The target is a DtxR family iron (metal) dependent repressor from Bacillota.

Target sequence: MAITEAVENYLETILILSQKQPDVHAIDICSYLGYSRPTVSIILKKMKDEGLVTVDGDNHIRLTDAGRSVAEHIYDRHTVLTDFFILLGVNRDVAAEDACKVEHDISDETFALLKAHYRKLAGEAENKK

Starting nanobody, numbered sequentially along its chain: QVQLVESGGALVQPGGSLRLSCAASGRSFRLYSMRWYRQAPGKEREWVAYIRFSGSDTLYEDSVKGRFTISRDDARNTVYLQMNSLKPEDTAVYYCAASLGGFWAEYDYWGQGTQVTVSS

Predicted structure:
């Protein structure tokens, strides 16, 4: 199955919300992403049918192992890119927004090299935070 | 209720070792980056060690490199700080902190601290 950028965004959103609250519902995703309920419902059904999420009898949304693997991959990219941009001097809010724009579009090779360079530079700058 | 609770602080002689624990409860911290900070009497809080979520990526303050090791056990929801070759300068209250992001992310949770005293 091909995982689209949109599906990756939904999976990452579910992952993040699950860290902030005990139960995740469709309305929480709507609020976080700024999408309509019908739009979110369509994507949730697709992700459920593809084995990426489950929805229980109380409408609690949870990641499957497969969905979690995708979500954690994008989450890793997001956090590294955000930190790297901050280290370069970008404002925190701008860094997070720009990370969201980049995290889906770069190759694993580029990301791995960027992460390696970030680690070196962050080690040199760590005491300034 | 989400909590971080530090333990393992003690009085120890110079050159000794201690292992601090930071037990998390109320949720899994597997996706959180974890840190140790310390605050000595009359001084500002200073960062000591960092460990990235879901990995072995670690960073250390220069004065503790080679002596302290941060590690995590996500199955036990616990972070450790192994402190070797302790010096009087390491005397401080040690805190753990967690953030749902990387090194520069704001901290979501802080513990209450555990006292380490290095004195003969």
């Amino acid at each position: 199955m091909a995982i689209t950028e949109a599906v990756e965004n939904y999976l990452e959103t579910i992952l993040i919300l699950s860290q902030k609250q005990p139960d995740v519902h469709a309305i929480d995703i709507c609020s976080y992403l700024g999408y309509s309920r019908p739009t979110v419902s369509i994507i949730l059904k697709k992700m459920k049918d593809e084995g990426l999420v489950t929805v229980d009898g109380d409408n609690h949304i949870r990641l499957t192992d497969a969905g979690r693997s995708v979500a954690e991959h994008i989450y890793d990219r997001h956090t590294v890119l955000t930190d790297f941009f901050i280290l370069l001097g970008v404002n925190r809010d701008v860094a997070a927004e720009d990370a969201c724009k980049v995290e889906h579009d770069i190759s694993d090779e580029t990301f791995a090299l960027l992460k390696a360079h970030y680690r070196k530079l962050a080690g040199e700058a760590e005491n300034k935070k | 209720q989400v909590q971080l609770v530090e333990s393992g602080g003690a009085l120890v002689q110079p050159g000794g070792s201690l292992r601090l624990s930071c037990a998390a409860s109320g949720r899994s911290f597997r996706l959180y980056s974890m840190r140790w900070y310390r605050q000595a009497p009359g001084k500002e809080r200073e960062w000591v060690a960092y460990i990235r979520f879901s990995g072995s990526d670690t960073l250390y303050e220069d004065s503790v490199k080679g002596r302290f090791t941060i590690s995590r056990d996500d199955a036990r929801n616990t972070v450790y700080l192994q402190m070797n070759s302790l010096k009087p300068e390491d005397t401080a209250v040690y805190y753990c902190a967690a953030s749902l992001g990387g090194f520069w992310a704001e901290y979501d949770y802080w513990g209450q601290g555990t006292q380490v005293t290095v004195s003969s």

All structures and binding outcomes here are computed predictions, and none has been measured in an experiment.

Q: How does the nanobody's Y32L mutant, in CDR1, bind the target compared with the starting design?

A: It is predicted to bind more weakly, so the start remains the baseline, the best design so far. Leucine removes an aromatic ring and a hydroxyl, but neither design can be placed reliably on the target, so no contact explains the loss.

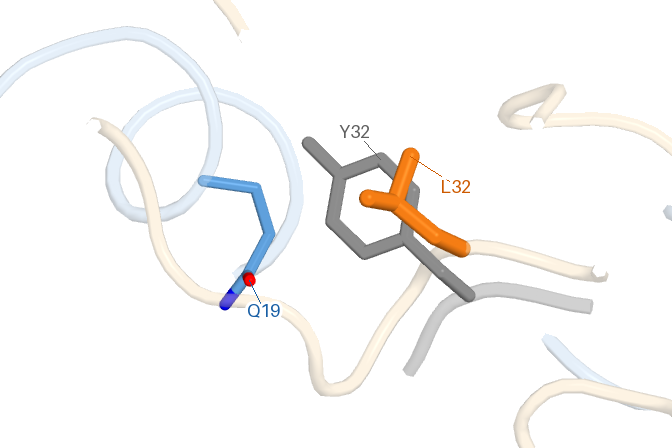
Binder mutation Y32L near target Q19, with the old side chain in gray, the new one in orange and the target in blue. Throughout, dashed lines are the polar contacts of just the one model drawn; the text goes by what most predictions agree on, which may be fewer bonds.

Q: If D57I is made in CDR2, is the result a stronger or weaker binder?

A: Weaker, by prediction, and the baseline stays. The mutation trades a negative charge for a branched hydrophobic side chain. With the binding geometry uncertain both before and after, the cause remains open.

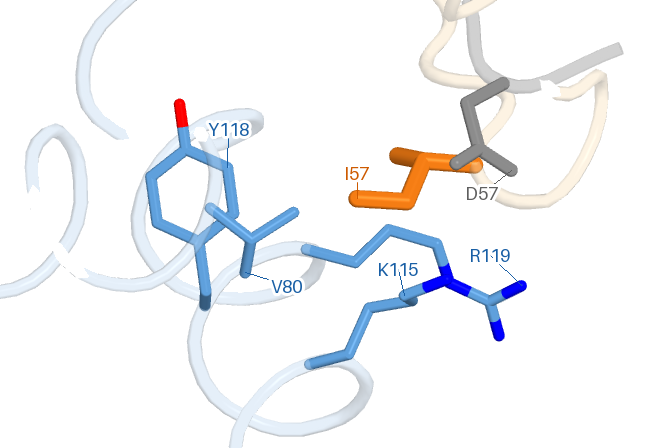
Binder mutation D57I with target V80, K115, Y118 and R119.

Q: Is R52N, in CDR2, affinity-enhancing, affinity-reducing or affinity-neutral?

A: Affinity-enhancing in the model, and R52N joins the baseline. The nanobody now takes a well-defined position on the target, although N52 itself only grazes target D76. The benefit may therefore come from removing a long, positive arginine that keeps neighbouring residues from settling against the target.

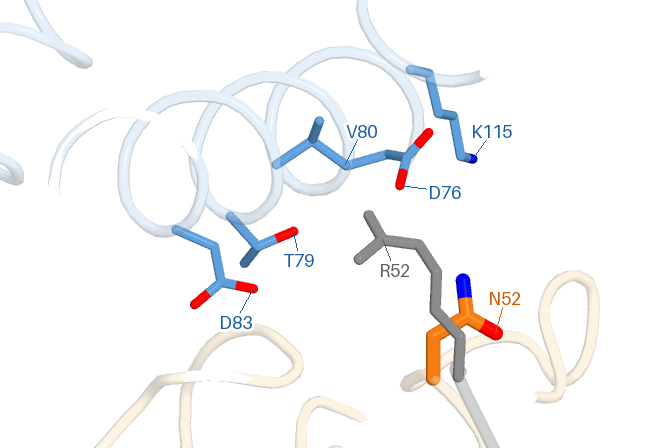
Binder mutation R52N with target D76, T79, V80, D83 and K115.

Q: How does the CDR1 mutant R30S bind compared with this baseline?

A: Its computed binding is about the same, and R30 stays. The arginine forms a salt bridge with target E72, whereas the short serine hydrogen-bonds to target Q19. One polar contact may be making up for the other.

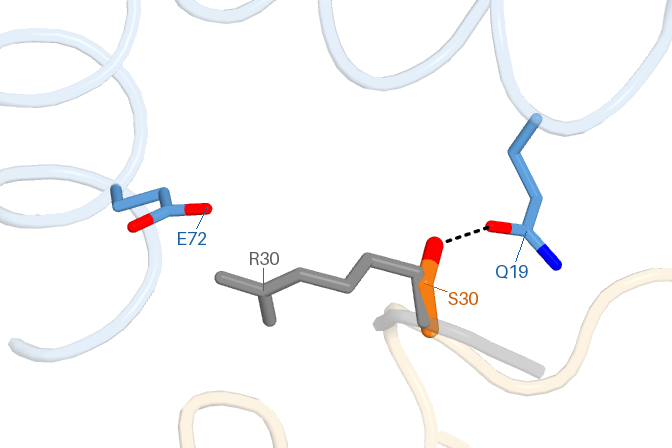
Binder mutation R30S with target Q19 and E72.

Q: Would you call the CDR2 mutant T58L a stronger or weaker binder?

A: Neither; predicted binding is comparable, and the mutation is not kept. T58 only brushes target R119, and leucine finds no lasting contact, which suggests that this side chain contributes little. The backbone hydrogen bond linking binder F103 to target Y118 also disappears, at no evident net cost.

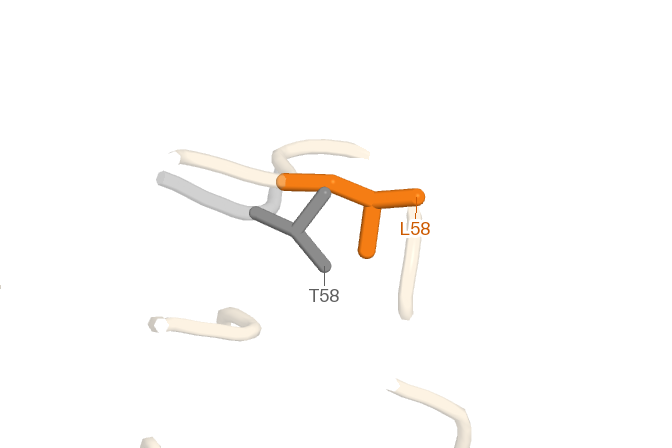
Binder mutation T58L, with no target residue near enough to be drawn.

Q: How would you categorise the effect of D57Q, in CDR2, on affinity?

A: Strongly affinity-reducing, as predicted, so the baseline is unchanged. D57 lies against target R119 and forms a salt bridge with it. Glutamine is longer and uncharged, and the mutant has no dependable placement on the target. It plausibly gives up the charge pairing without supplying useful packing in return.

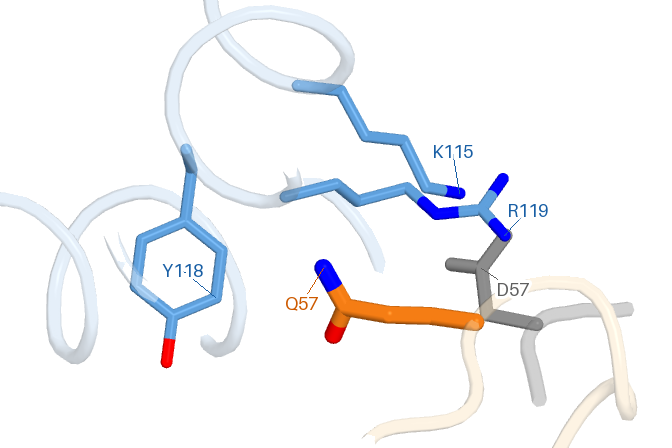
Binder mutation D57Q with target K115, Y118 and R119.

Q: How does binding compare with the baseline when CDR3 carries E106S?

A: The mutant is expected to bind much as the baseline does, so E106 remains. The glutamate rests against target R92 in a salt bridge, while serine hardly reaches it. Elsewhere, binder W104 gains packing against target I86, and binder F103 loses its backbone hydrogen bond to target Y118. Either these changes balance or the salt bridge is worth little, as is common when water competes for surface charges.

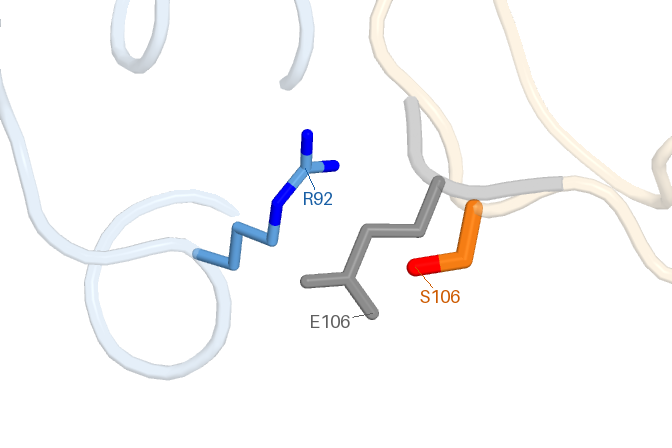
Binder mutation E106S beside target R92.

Q: Does F53N, in CDR2, make a stronger or weaker binder?

A: A far weaker one in the prediction, and F53 is retained. Its ring lies across target E72, Y75 and D76, along one face of a helix. With a small, polar asparagine there, the model no longer settles on a binding geometry. The broad nonpolar ring seems to help seat the nanobody.

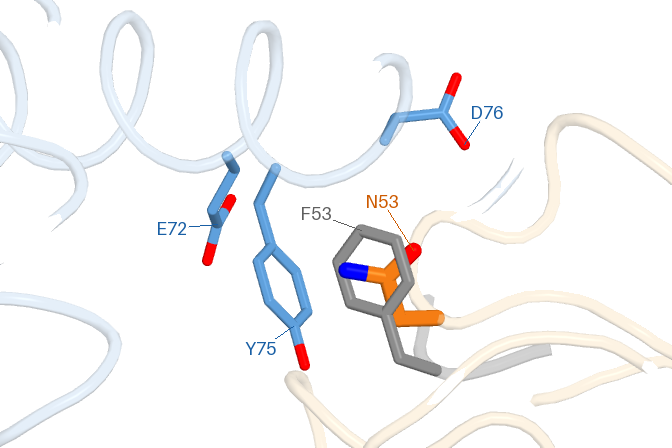
Binder mutation F53N with target E72, Y75 and D76.

Q: Does F53Y enhance affinity, reduce it or leave it alone?

A: It sharply reduces predicted affinity, and F53 again stays. Tyrosine keeps the ring that meets target E72, Y75 and D76 and adds only a hydroxyl, yet the complex becomes uncertain. That hydroxyl may lack room, or may be buried without a suitable partner. Both mutants at this position suggest a need for a nonpolar side chain of closely matched shape.

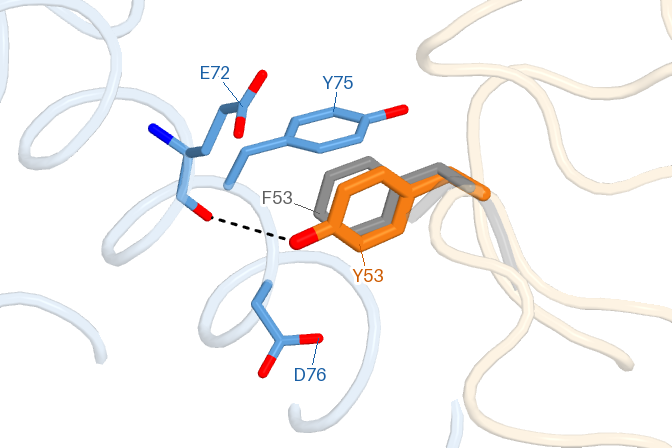
Binder mutation F53Y with target E72, Y75 and D76.

Q: How does the CDR1 mutant L31F bind relative to the baseline?

A: It is modelled as binding far more weakly and is set aside. L31 nestles among target L15, I16, Q19 and Y75, with a backbone hydrogen bond to Y75. Phenylalanine is also hydrophobic, but the mutant cannot be positioned with confidence. Perhaps its rigid ring disturbs leucine's fit while offering nothing to the polar groups nearby.

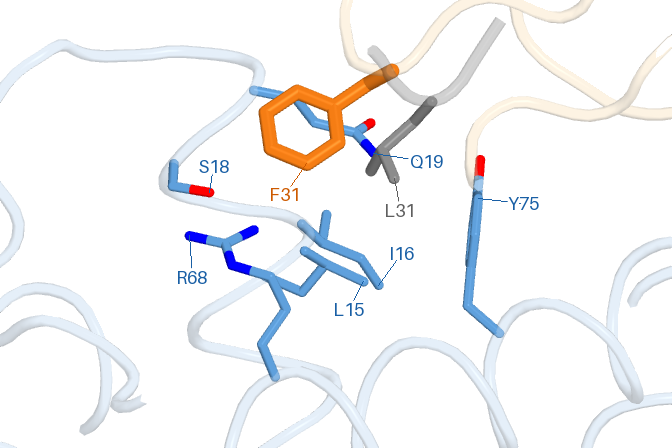
Binder mutation L31F with target L15, I16, Q19, R68 and Y75.

Q: With S28Y in CDR1, is the binder stronger or weaker?

A: Neither, according to the prediction, and the baseline keeps S28. Serine hydrogen-bonds to target Q19, and the tyrosine mutant reaches the same residue through a backbone hydrogen bond. The large ring gains no packing, which may be why it adds nothing.

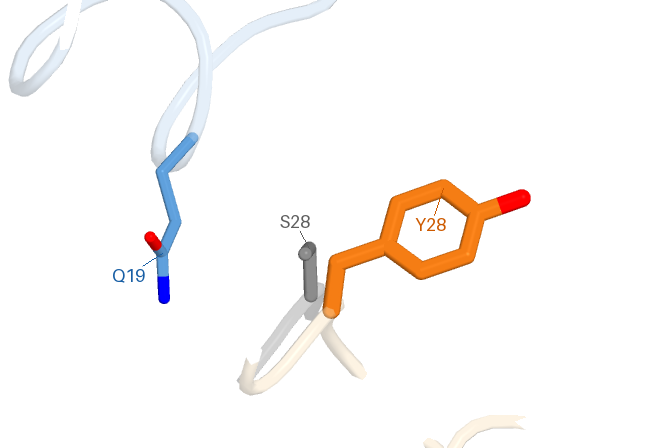
Binder mutation S28Y beside target Q19.

Q: On the baseline carrying R52N, is D57I affinity-enhancing, affinity-reducing or affinity-neutral?

A: Strongly affinity-enhancing, as computed, and it is carried forward. The salt bridge from D57 to target R119 is gone, but isoleucine packs against target K115, Y118 and R119. Lysine and arginine have long hydrocarbon stems, so together with a tyrosine ring they can offer a hydrophobic surface despite their charged tips.

The nanobody also shifts. Binder S56 gains a hydrogen bond to target K115, binder L59 meets target A122, and binder G101 makes a backbone hydrogen bond to target Y75. In exchange, binder F53 leaves target E72, and binder F103 loses its backbone hydrogen bond to target Y118 and its packing against A122.

The same mutation lowers predicted binding in the starting design, which differs only at position 52. A reasonable inference is that isoleucine helps once R52N lets CDR2 sit against the target.

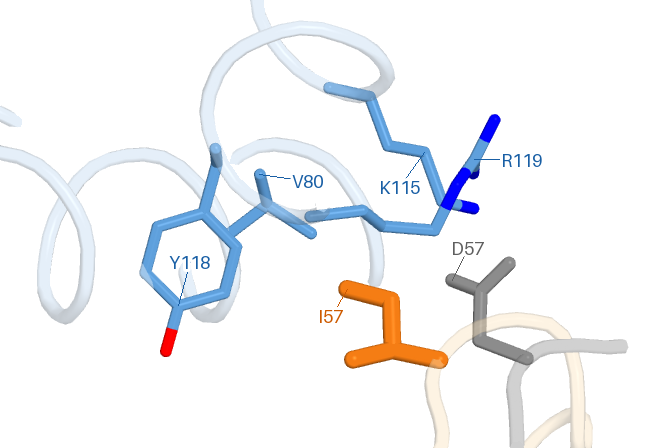
Binder mutation D57I with target V80, K115, Y118 and R119.

Q: How does the CDR1 mutant L31Y bind compared with the updated baseline?

A: It is predicted to bind more tightly and becomes the baseline. Leucine here contacts target L15, Q19 and Y75. Tyrosine packs against L15, Q19 and E72, preserves the backbone hydrogen bond to Y75, and adds hydrogen bonds to target R68 and E72. Binder L100 also comes to rest against target Q19.

Tyrosine seems to suit a site that is partly hydrophobic and partly charged. The contrast with L31F points to the hydroxyl, although that mutant lacks D57I, so the comparison does not isolate it.

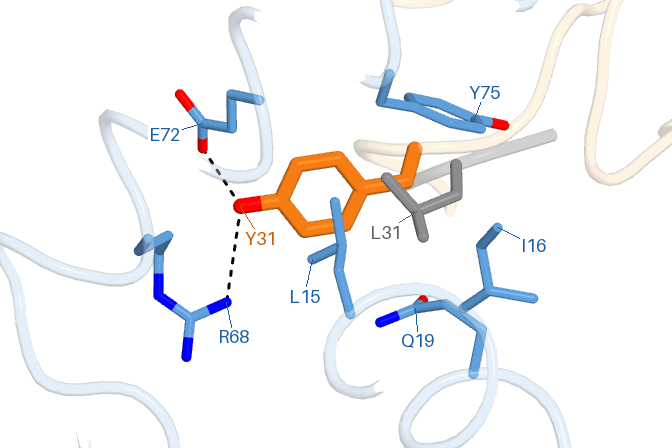
Binder mutation L31Y with target L15, Q19, R68, E72 and Y75.

Q: If I57W is made in CDR2, would you call the result stronger or weaker?

A: Much weaker in the model, so I57 stays. Isoleucine touches target K115, Y118 and R119, whereas tryptophan lies against Y118, R119 and A122. The nanobody moves, and binder S56 loses its hydrogen bond to target K115. New packing of binder R27 against target K20 and a backbone hydrogen bond between binder W104 and target D83 do not compensate. The bulky indole probably pushes CDR2 out of its favorable fit near K115.

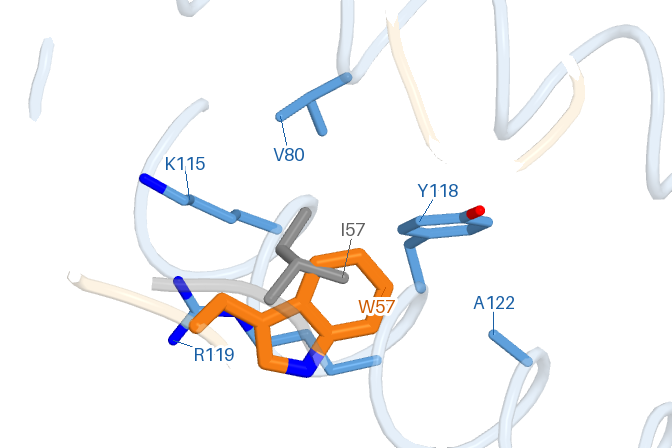
Binder mutation I57W with target K115, Y118, R119 and A122.

Q: Which category fits W104M in CDR3: affinity-enhancing, affinity-reducing or affinity-neutral?

A: Affinity-reducing, by prediction, and W104 is kept. Tryptophan covers target D83, I86 and R92, with a backbone hydrogen bond to R92. Methionine packs against target D83, I86 and L87, with backbone hydrogen bonds to D83 and R92.

Elsewhere, binder L59 and F103 gain packing against target R119 and A122 respectively, and binder D62 hydrogen-bonds to target N127, while binder R27 loses its packing against target Q19. These contacts do not readily explain the decline. A broad, rigid ring may simply fit this surface better than a flexible chain.

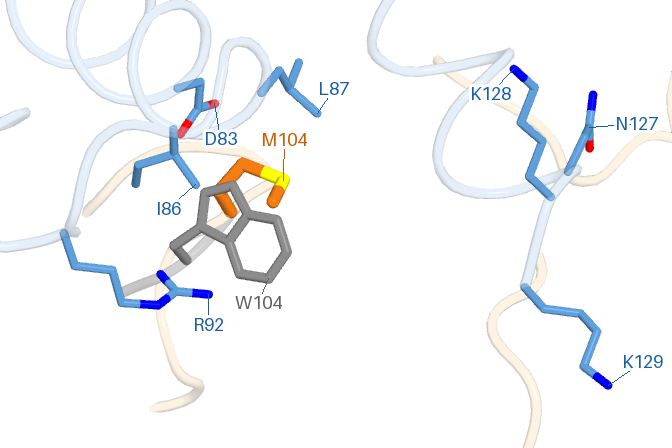
Binder mutation W104M with target D83, I86, L87 and R92.

Q: How does the CDR3 mutant Y107D compare with the baseline in binding?

A: Its predicted binding is about equal, and Y107 stays. Neither residue keeps a consistent contact with the target, which probably explains why so large a chemical change is tolerated. In the mutant, binder R30 comes close to the likewise positive target R68, without an evident penalty.

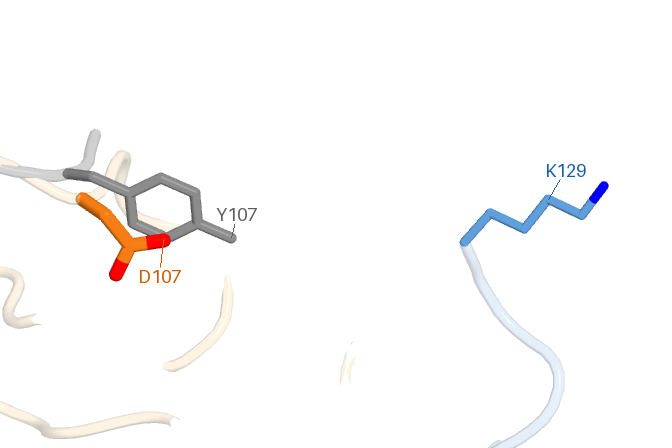
Binder mutation Y107D with target K129.

Q: Is the CDR1 mutant R30Y a stronger or weaker binder?

A: Neither; it is computed to be comparable and is not adopted. The salt bridge from R30 to target E72 gives way to a glancing tyrosine contact, while binder Y31 gains packing against target Y75. Together with R30S, this suggests that the salt bridge is dispensable.

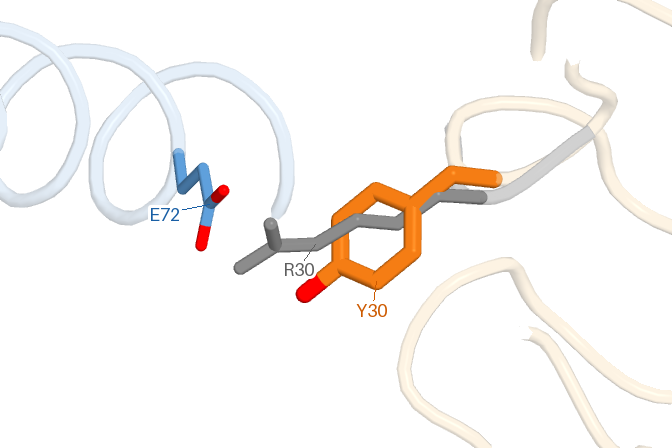
Binder mutation R30Y beside target E72.

The best design in the series carries L31Y, R52N and D57I. It is predicted to bind far better than the start, with a confidently modelled interface.

Final sequence: QVQLVESGGALVQPGGSLRLSCAASGRSFRYYSMRWYRQAPGKEREWVAYINFSGSITLYEDSVKGRFTISRDDARNTVYLQMNSLKPEDTAVYYCAASLGGFWAEYDYWGQGTQVTVSS

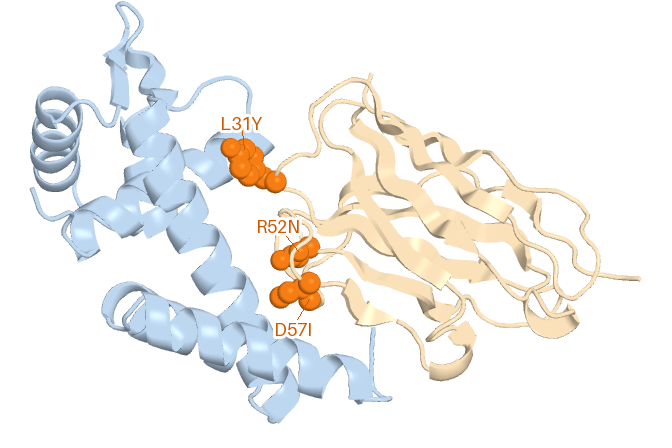
The whole final complex, with the target in pale blue, the binder in pale orange and the side chains changed by L31Y, R52N and D57I as orange spheres.

Against this target, the predictions favor closely fitted packing on its helices from all three CDRs. Binder position 31 does best with tyrosine, which lies against target L15 and Q19 while hydrogen-bonding to R68 and E72. Position 53 favors phenylalanine against target Y75 and D76, and position 104 favors tryptophan across target D83, I86 and R92. Position 57 favors the medium-sized, hydrophobic isoleucine against target K115, Y118 and R119, provided position 52 holds asparagine in place of arginine. Hydrogen bonds from binder S56 to target K115, and backbone bonds linking binder G101 and F103 to target Y75 and D83, accompany this packing.

The mutations tried at binder positions 28, 30, 58, 106 and 107 make little predicted difference, even where they remove a salt bridge. The predictions argue against arginine at 52, asparagine or tyrosine at 53, glutamine or tryptophan at 57, phenylalanine at 31 and methionine at 104. They also disfavor leucine at 32, though that evidence comes only from the starting design.